# Mutating a minibinder against a DUF600 family protein

The target was a DUF600 family protein from Burkholderiales, possibly a single domain of it.

Target sequence: MESKDVGISKEVGKYLYRIAPEDAKIILMIAVLSPEGDVGRFEFYSNNGVAEGTFSVSDADVKKLIDLLGEHQQFMVSNNQPAWTRCEFTVNVDSDKFSMELGYEGDMFKLGSLR

The binder had 69 residues and began as: NPSITIKIDIDPQTNDIALSFDAERNPEVAARVEARLRARGLPVEREERDGEIVLKLRGVKEDVHALLP

Predicted structure:
Amino acid sequence: MESKDVGISKEVGKYLYRIAPEDAKIILMIAVLSPEGDVGRFEFYSNNGVAEGTFSVSDADVKKLIDLLGEHQQFMVSNNQPAWTRCEFTVNVDSDKFSMELGYEGDMFKLGSLR
Amino acid sequence: NPSITIKIDIDPQTNDIALSFDAERNPEVAARVEARLRARGLPVEREERDGEIVLKLRGVKEDVHALLP
């Protein structure tokens, strides 16, 4: 039986793999989330081994990702952890590995790129 | 300097997890997490290299994210 937070992270990685450009080798999502887990600001990047670019997702995709990330955040809160408010999620397509980097000083209203 | 970061690397096929901490900025956090994992009986392997402290867990069945600061 896998842990709940690992299970949610796997679902995020699988979702990103499905919606990213077909030629992506590395997928990066930067998500800044409210402490309540109900609103977020997202940026998406892909690298195909030649060039890095941004890509766009649908409003439905954003809603799904907020649901998953909010569930993860609130699970951490339910275990007496602070609400993380920034997540950098990386999918390495060639190695089929995920990386999740959590921050606690995310700012949805930051001017410019989240990166 | 705004981002306090804990990096969590997941192998989704094996459930192997690596927790990485900045060795200069967060050594006390890494030590506390290691102590909590070991107190729970988890087989933690600690490495330090390239300015990082890395705590490795194999085939994780427990909610290790909930043990972070």

The site on the target included a strand from D96 to Y104, helical residues such as V6, K10, F75 and M76, and a loop holding Q81 and P82. All structures and effects on binding came from computational prediction, and none was measured.

## The binder's first strand and C-terminal tail

Trial 1 changed I to Y at position 6, K to Y at position 7 and P to W at position 12, and computed binding went down. Two aromatics entered the first strand and one the following loop. Neither this variant nor the starting design was placed reliably on the target, so contacts could not explain the loss.

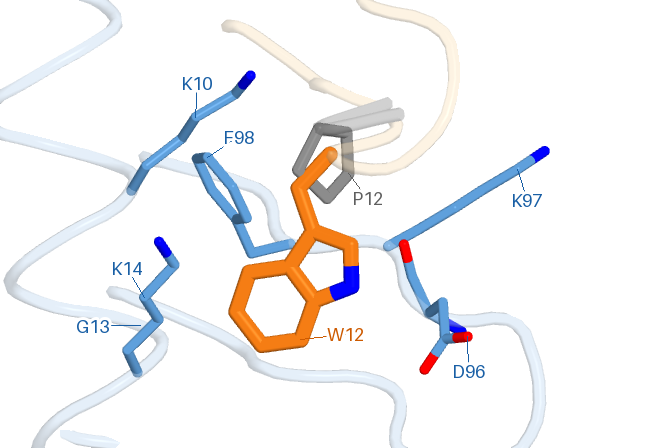
P to W at position 12, with the old side chain gray, the new one orange, and target residues including K10, D96 and F98 blue. Throughout, dashed lines are the polar contacts of just the one model drawn; the discussion ignores those that don't recur across predictions.

Trial 2 changed only I to V at position 6, leaving predicted binding about the same. With one methylene fewer, the binding mode was still uncertain. The starting design remained the running best.

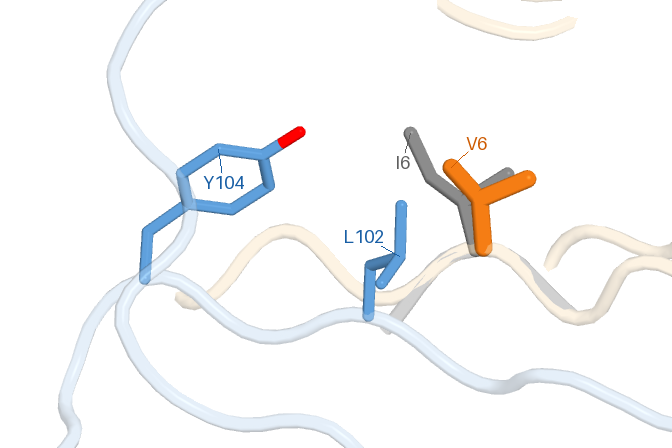
I to V at position 6, with target L102 and Y104.

Trial 3, P to V at position 69, was predicted to bind better. The binder now had a defined placement, in which its last residue lay against target P82 and made a backbone hydrogen bond to target Q81. Removing proline's ring frees a backbone NH and loosens the chain, which may have let the tail fit this loop. This became the running best.

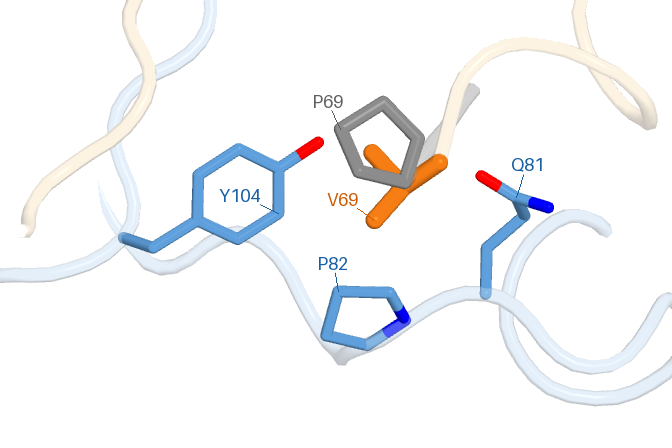
P to V at position 69, with target Q81, P82 and Y104.

Trial 4 changed I to Y at position 4 and T to V at position 5, and computed binding fell sharply. Binder I4 had rested on target Y104, and T5 on target E101. The variant had no dependable placement, and either the added bulk or the missing hydroxyl could have been responsible.

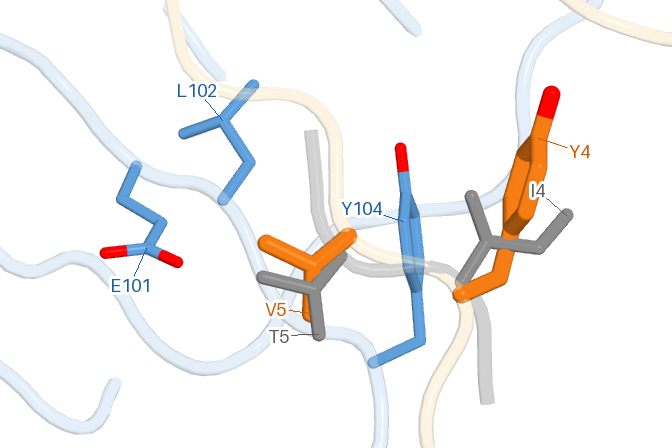
I to Y at position 4 and T to V at position 5, with target E101, L102 and Y104.

Trial 5, I to F at position 6, was expected to hurt. The backbone hydrogen bond with target L102 survived, but the ring gained no packing, and binder H65 lost its hydrogen bond to target D5. The larger side chain may have disturbed the binder's seating.

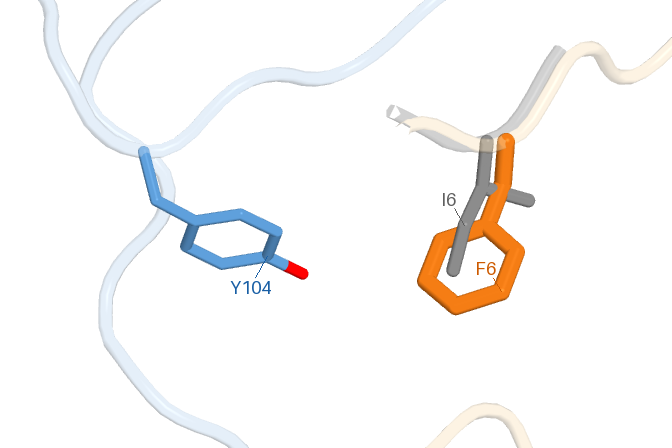
I to F at position 6, with target Y104.

Trial 6 combined I to V at position 6, K to R at position 7 and D to P at position 63, and computed binding went up. Binder V6 kept the backbone bond to target L102 and now packed against it, while R7 lay along target E101, which K7 had only grazed. In the loop, D63 had touched target S3 and F75 and bonded to the target K4 backbone, but sat near the like charge of target D5. P63 kept only the S3 contact.

Elsewhere, binder I17, L68 and V69 gained packing, while H65 and A66 lost contacts. Relief of charge repulsion may have contributed, though the mutations' effects could not be separated. All three were carried forward.

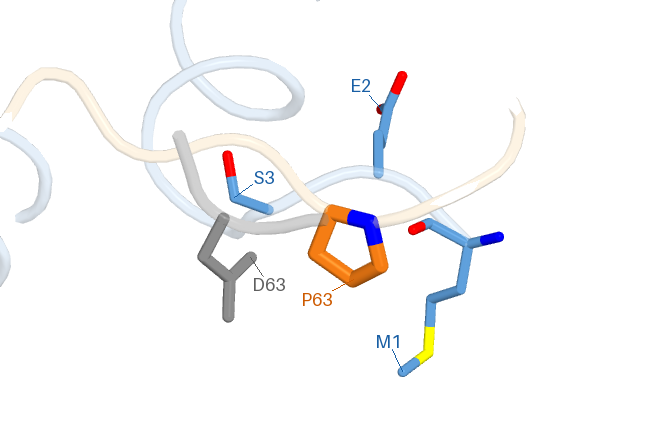
D to P at position 63, with the old binder laid onto the new pose beside target M1, E2 and S3.

Trial 7 changed V to M at position 6 and R to Y at position 7, and was predicted to bind far worse. The old pair had packed against target L102 and E101, whereas the variant could not be placed with confidence. Possible causes were the loss of a strand-favoring valine and of a positive charge beside the glutamate.

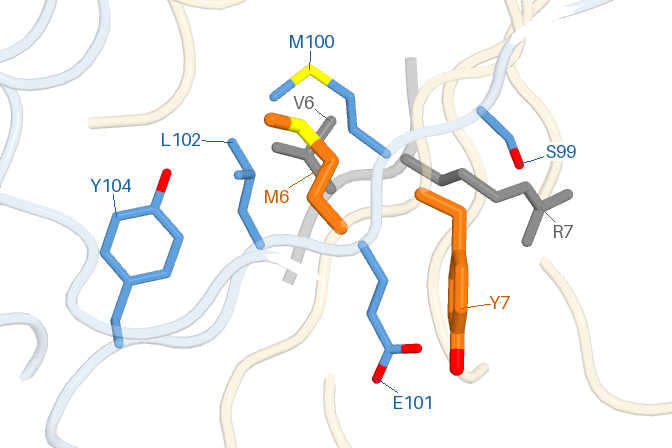
V to M at position 6 and R to Y at position 7, with target S99 through L102 and Y104.

Trial 8 changed V to K at position 6 and I to Y at position 10, and computed binding dropped steeply. Binder V6 and I10 had paired with the backbone of target L102 and F98, and I10 had touched target K10. No clear binding mode remained, perhaps because a charge or a large ring unsettled the pairing strand.

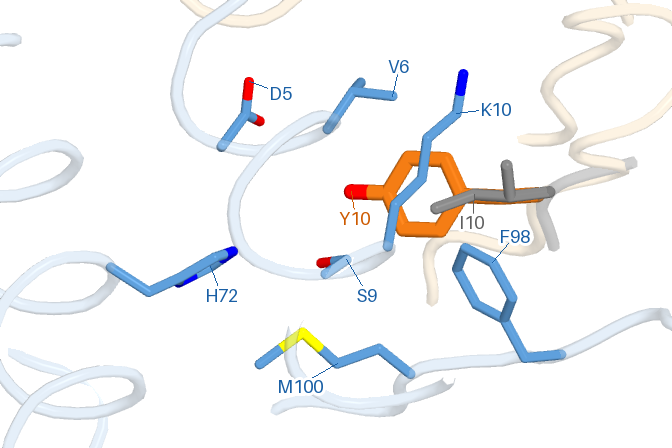
I to Y at position 10, with target residues including V6, K10, F98 and M100.

## The loops and scaffold around the paired strands

Trial 9, P to I at position 12 with E to R at position 52, was expected to help. Binder I12 kept proline's packing against target K10, D96 and F98 and added a backbone hydrogen bond with D96, plausibly through the NH that proline lacks. On the fourth strand, E52 had made no lasting contact, whereas R52 formed a salt bridge with target E101. Binder P2 and T5 also gained packing, although V69 lost its bond to target Q81. Both mutations entered the running best, their separate shares unknown.

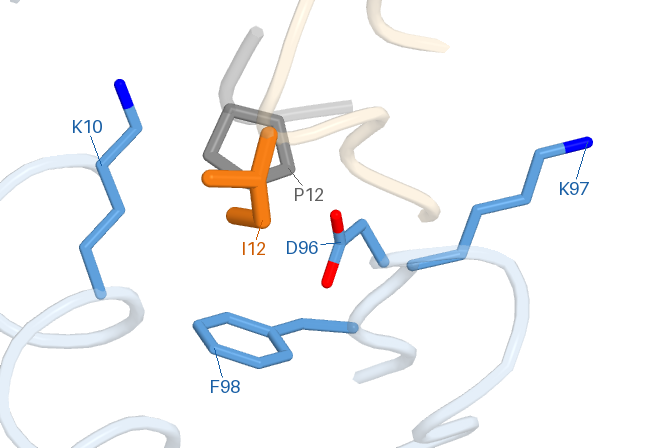
P to I at position 12, with target K10, D96, K97 and F98.

Trial 10 changed R to A at position 40, and computed binding went far down. Neither residue in this binder helix touched the target consistently, though binder H65 came away from target M76. The contacts did not explain so large a loss.

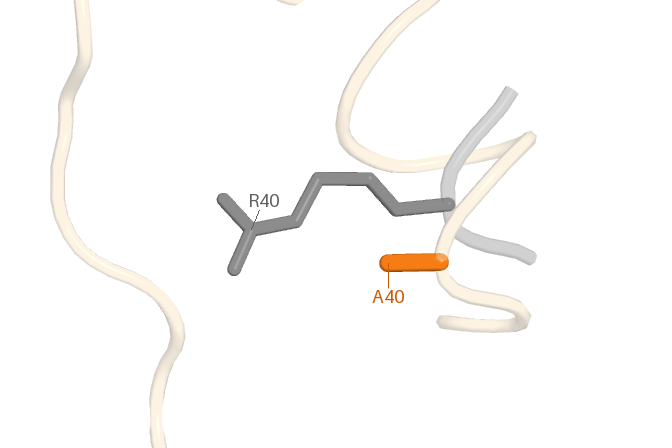
R to A at position 40, with no target residue near enough to draw.

Trial 11 changed I to V at position 17, E to I at position 62 and L to F at position 67, and was predicted to bind worse. On the second strand, V17 still touched target V6, and in the tail F67 kept the backbone bond to target Q81. Position 62 lost its faint contact with target S3, and binder H65 left target F75. No single cause stood out.

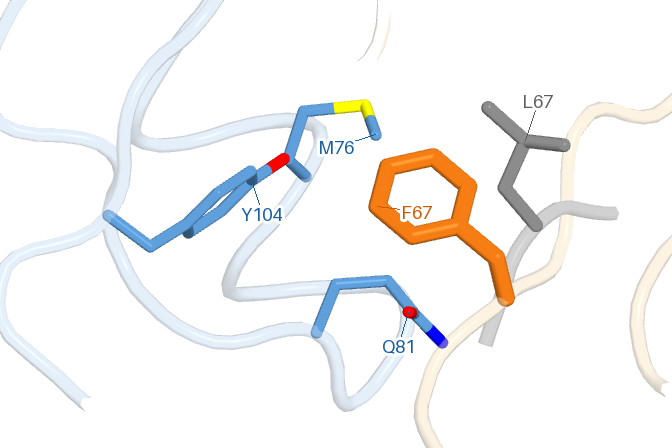
L to F at position 67, with target M76, Q81 and Y104.

Trial 12 combined D to F at position 11, I to E at position 17 and L to M at position 67, and was expected to hurt badly. Binder D11 had only brushed target D96 and K97, I17 had packed against target V6, and L67 had bonded to target Q81. The placement became uncertain. A charge facing the target's nonpolar valine was one plausible cause.

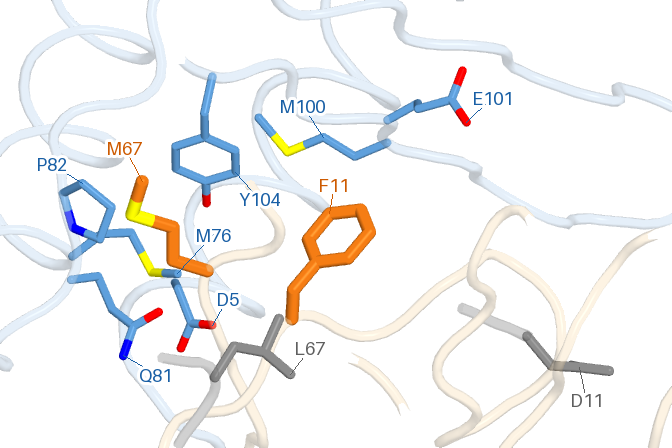
L to M at position 67 and D to F at position 11, laid onto the earlier pose, with target residues including M76, Q81 and M100.

Trial 13 isolated I to V at position 17, and computed binding fell sharply. The shorter side chain no longer held target V6, which binder I10 touched instead, and binder P2 and T5 lost their packing. Isoleucine's extra reach appeared to matter. The same mutation had kept its contact in trial 11, where the loss was milder, so its cost probably depended on context.

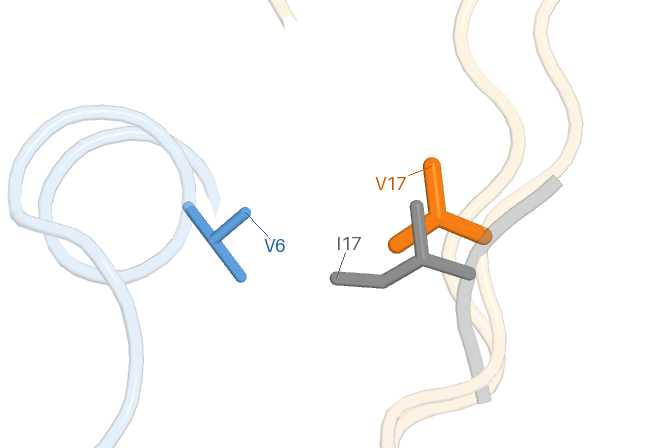
I to V at position 17, with target V6.

## The two ends of the paired strands

Trial 14 changed S to G at position 3 and Q to K at position 13, and was predicted to bind much worse. Binder S3 had paired with the backbone of target Y104, but G3 merely skimmed target E105. At the other end, K13 touched target D96 without glutamine's hydrogen bond, and no salt bridge replaced it. Binder P2 and T5 lost their packing too.

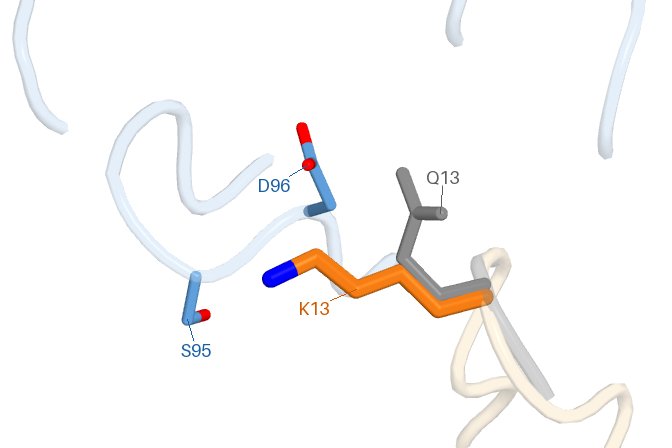
Q to K at position 13, with target S95 and D96.

Trial 15 changed I to V at position 4, V to A at position 6 and N to S at position 15, and computed binding dropped steeply. The old residues had hydrogen-bonded to target Y104, L102 and K10, respectively. With all three shortened, no reliable complex emerged, suggesting too little packing or reach.

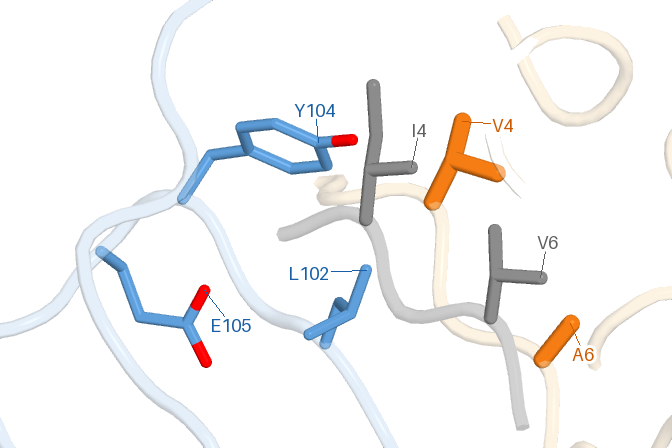
I to V at position 4 and V to A at position 6, with target L102, Y104 and E105.

Trial 16, I to F at position 4 with Q to I at position 13, was expected to hurt. Binder F4 kept its hold on target Y104 and also reached target F109, while V69 regained its bond to target Q81. However, nonpolar I13 lost the hydrogen bond to target D96, binder I12 left target K10, and H65 lost its bond to target N79. These losses apparently outweighed the gains.

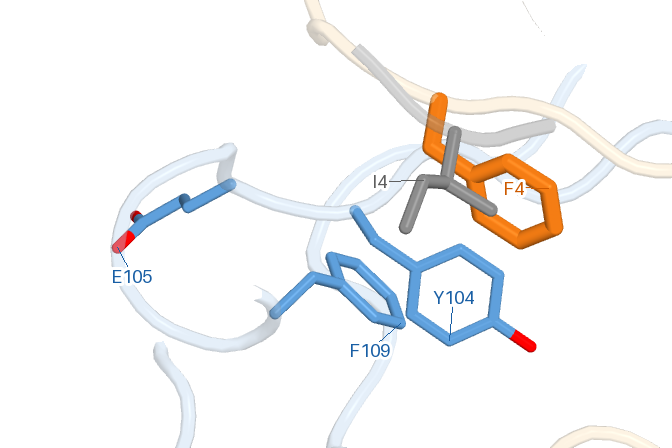
I to F at position 4, with target Y104, E105 and F109.

Trial 17 changed I to T at position 4, D to H at position 9 and I to V at position 12, and was predicted to bind far worse. Binder T4 lost the backbone bond with target Y104, and H9 lacked aspartate's bond to target S99. The strand slipped by two residues, so binder positions 8, 10 and 12 paired with target L102, M100 and F98 instead of M100, F98 and D96. This register seemed a poorer fit.

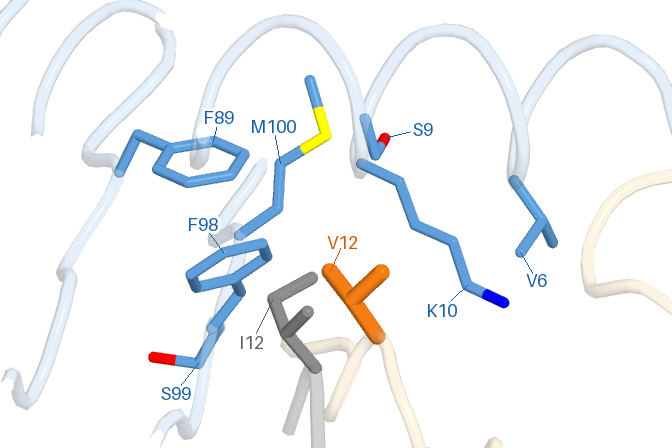
I to V at position 12, with the old binder laid onto the new pose beside target residues including S9, F98 and S99.

Trial 18 changed only S to G at position 3, and computed binding went far down. The backbone bond with target Y104 again gave way to a glancing contact with target E105. Binder P2 left target R86 and G103, and I8 stopped packing against target L102, although I10 gained packing. Flexible glycine probably frayed the strand's end, and it alone could have accounted for trial 14.

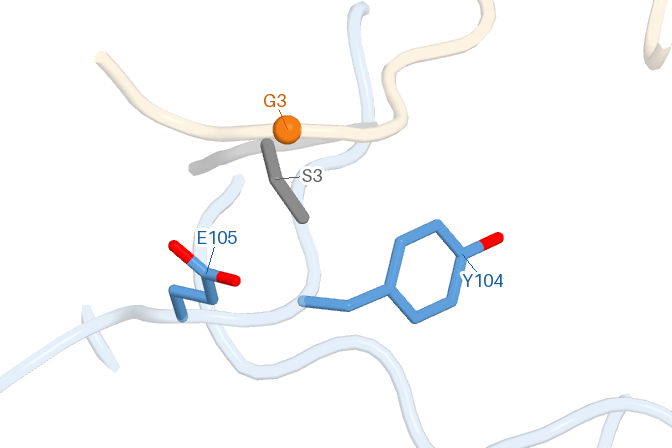
S to G at position 3, with target Y104 and E105.

## The whole interface

The overall best design came from trial 9 and was predicted to bind far better than the start, with a confidently modelled interface. It carried the new residues V6, R7, I12, R52, P63 and V69.

Final sequence: NPSITVRIDIDIQTNDIALSFDAERNPEVAARVEARLRARGLPVEREERDGRIVLKLRGVKEPVHALLV

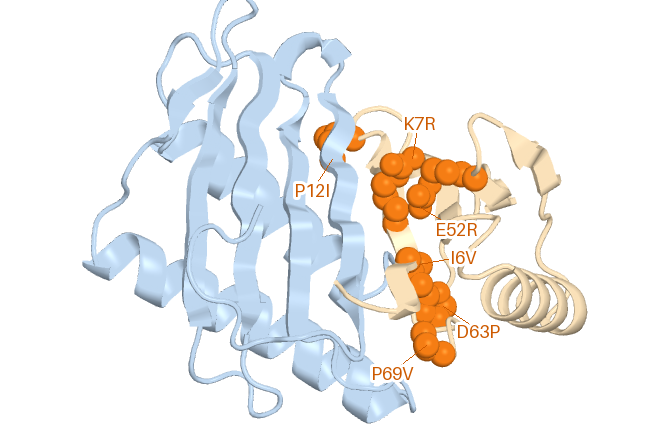
The final complex, with the target pale blue, the binder pale orange, and side chains that differ from the start as orange spheres.

The predictions favored a binder that paired, backbone to backbone, with the target strand from Y104 to D96, using positions 3, 4, 6, 8, 10 and 12. The preferred pattern was serine at 3 and branched nonpolar side chains at the rest. Polar binder residues supported it: D9 met target S99, Q13 met D96, N15 met K10, and R7 and R52 met the acidic E101. Binder I17 reached target V6, uncharged P63 touched target S3, H65 lay against target F75, M76 and N79, and the tail's backbone bonded to target Q81.

Single mutations argued against glycine at binder position 3, phenylalanine at 6, valine at 17 and alanine at 40, even though R40 lay outside the interface. Less certainly, since those mutations came in groups, the predictions disfavored adding aromatics along the first strand, shrinking its nonpolar side chains, or giving up the hydrogen bonds at positions 9, 13 and 15.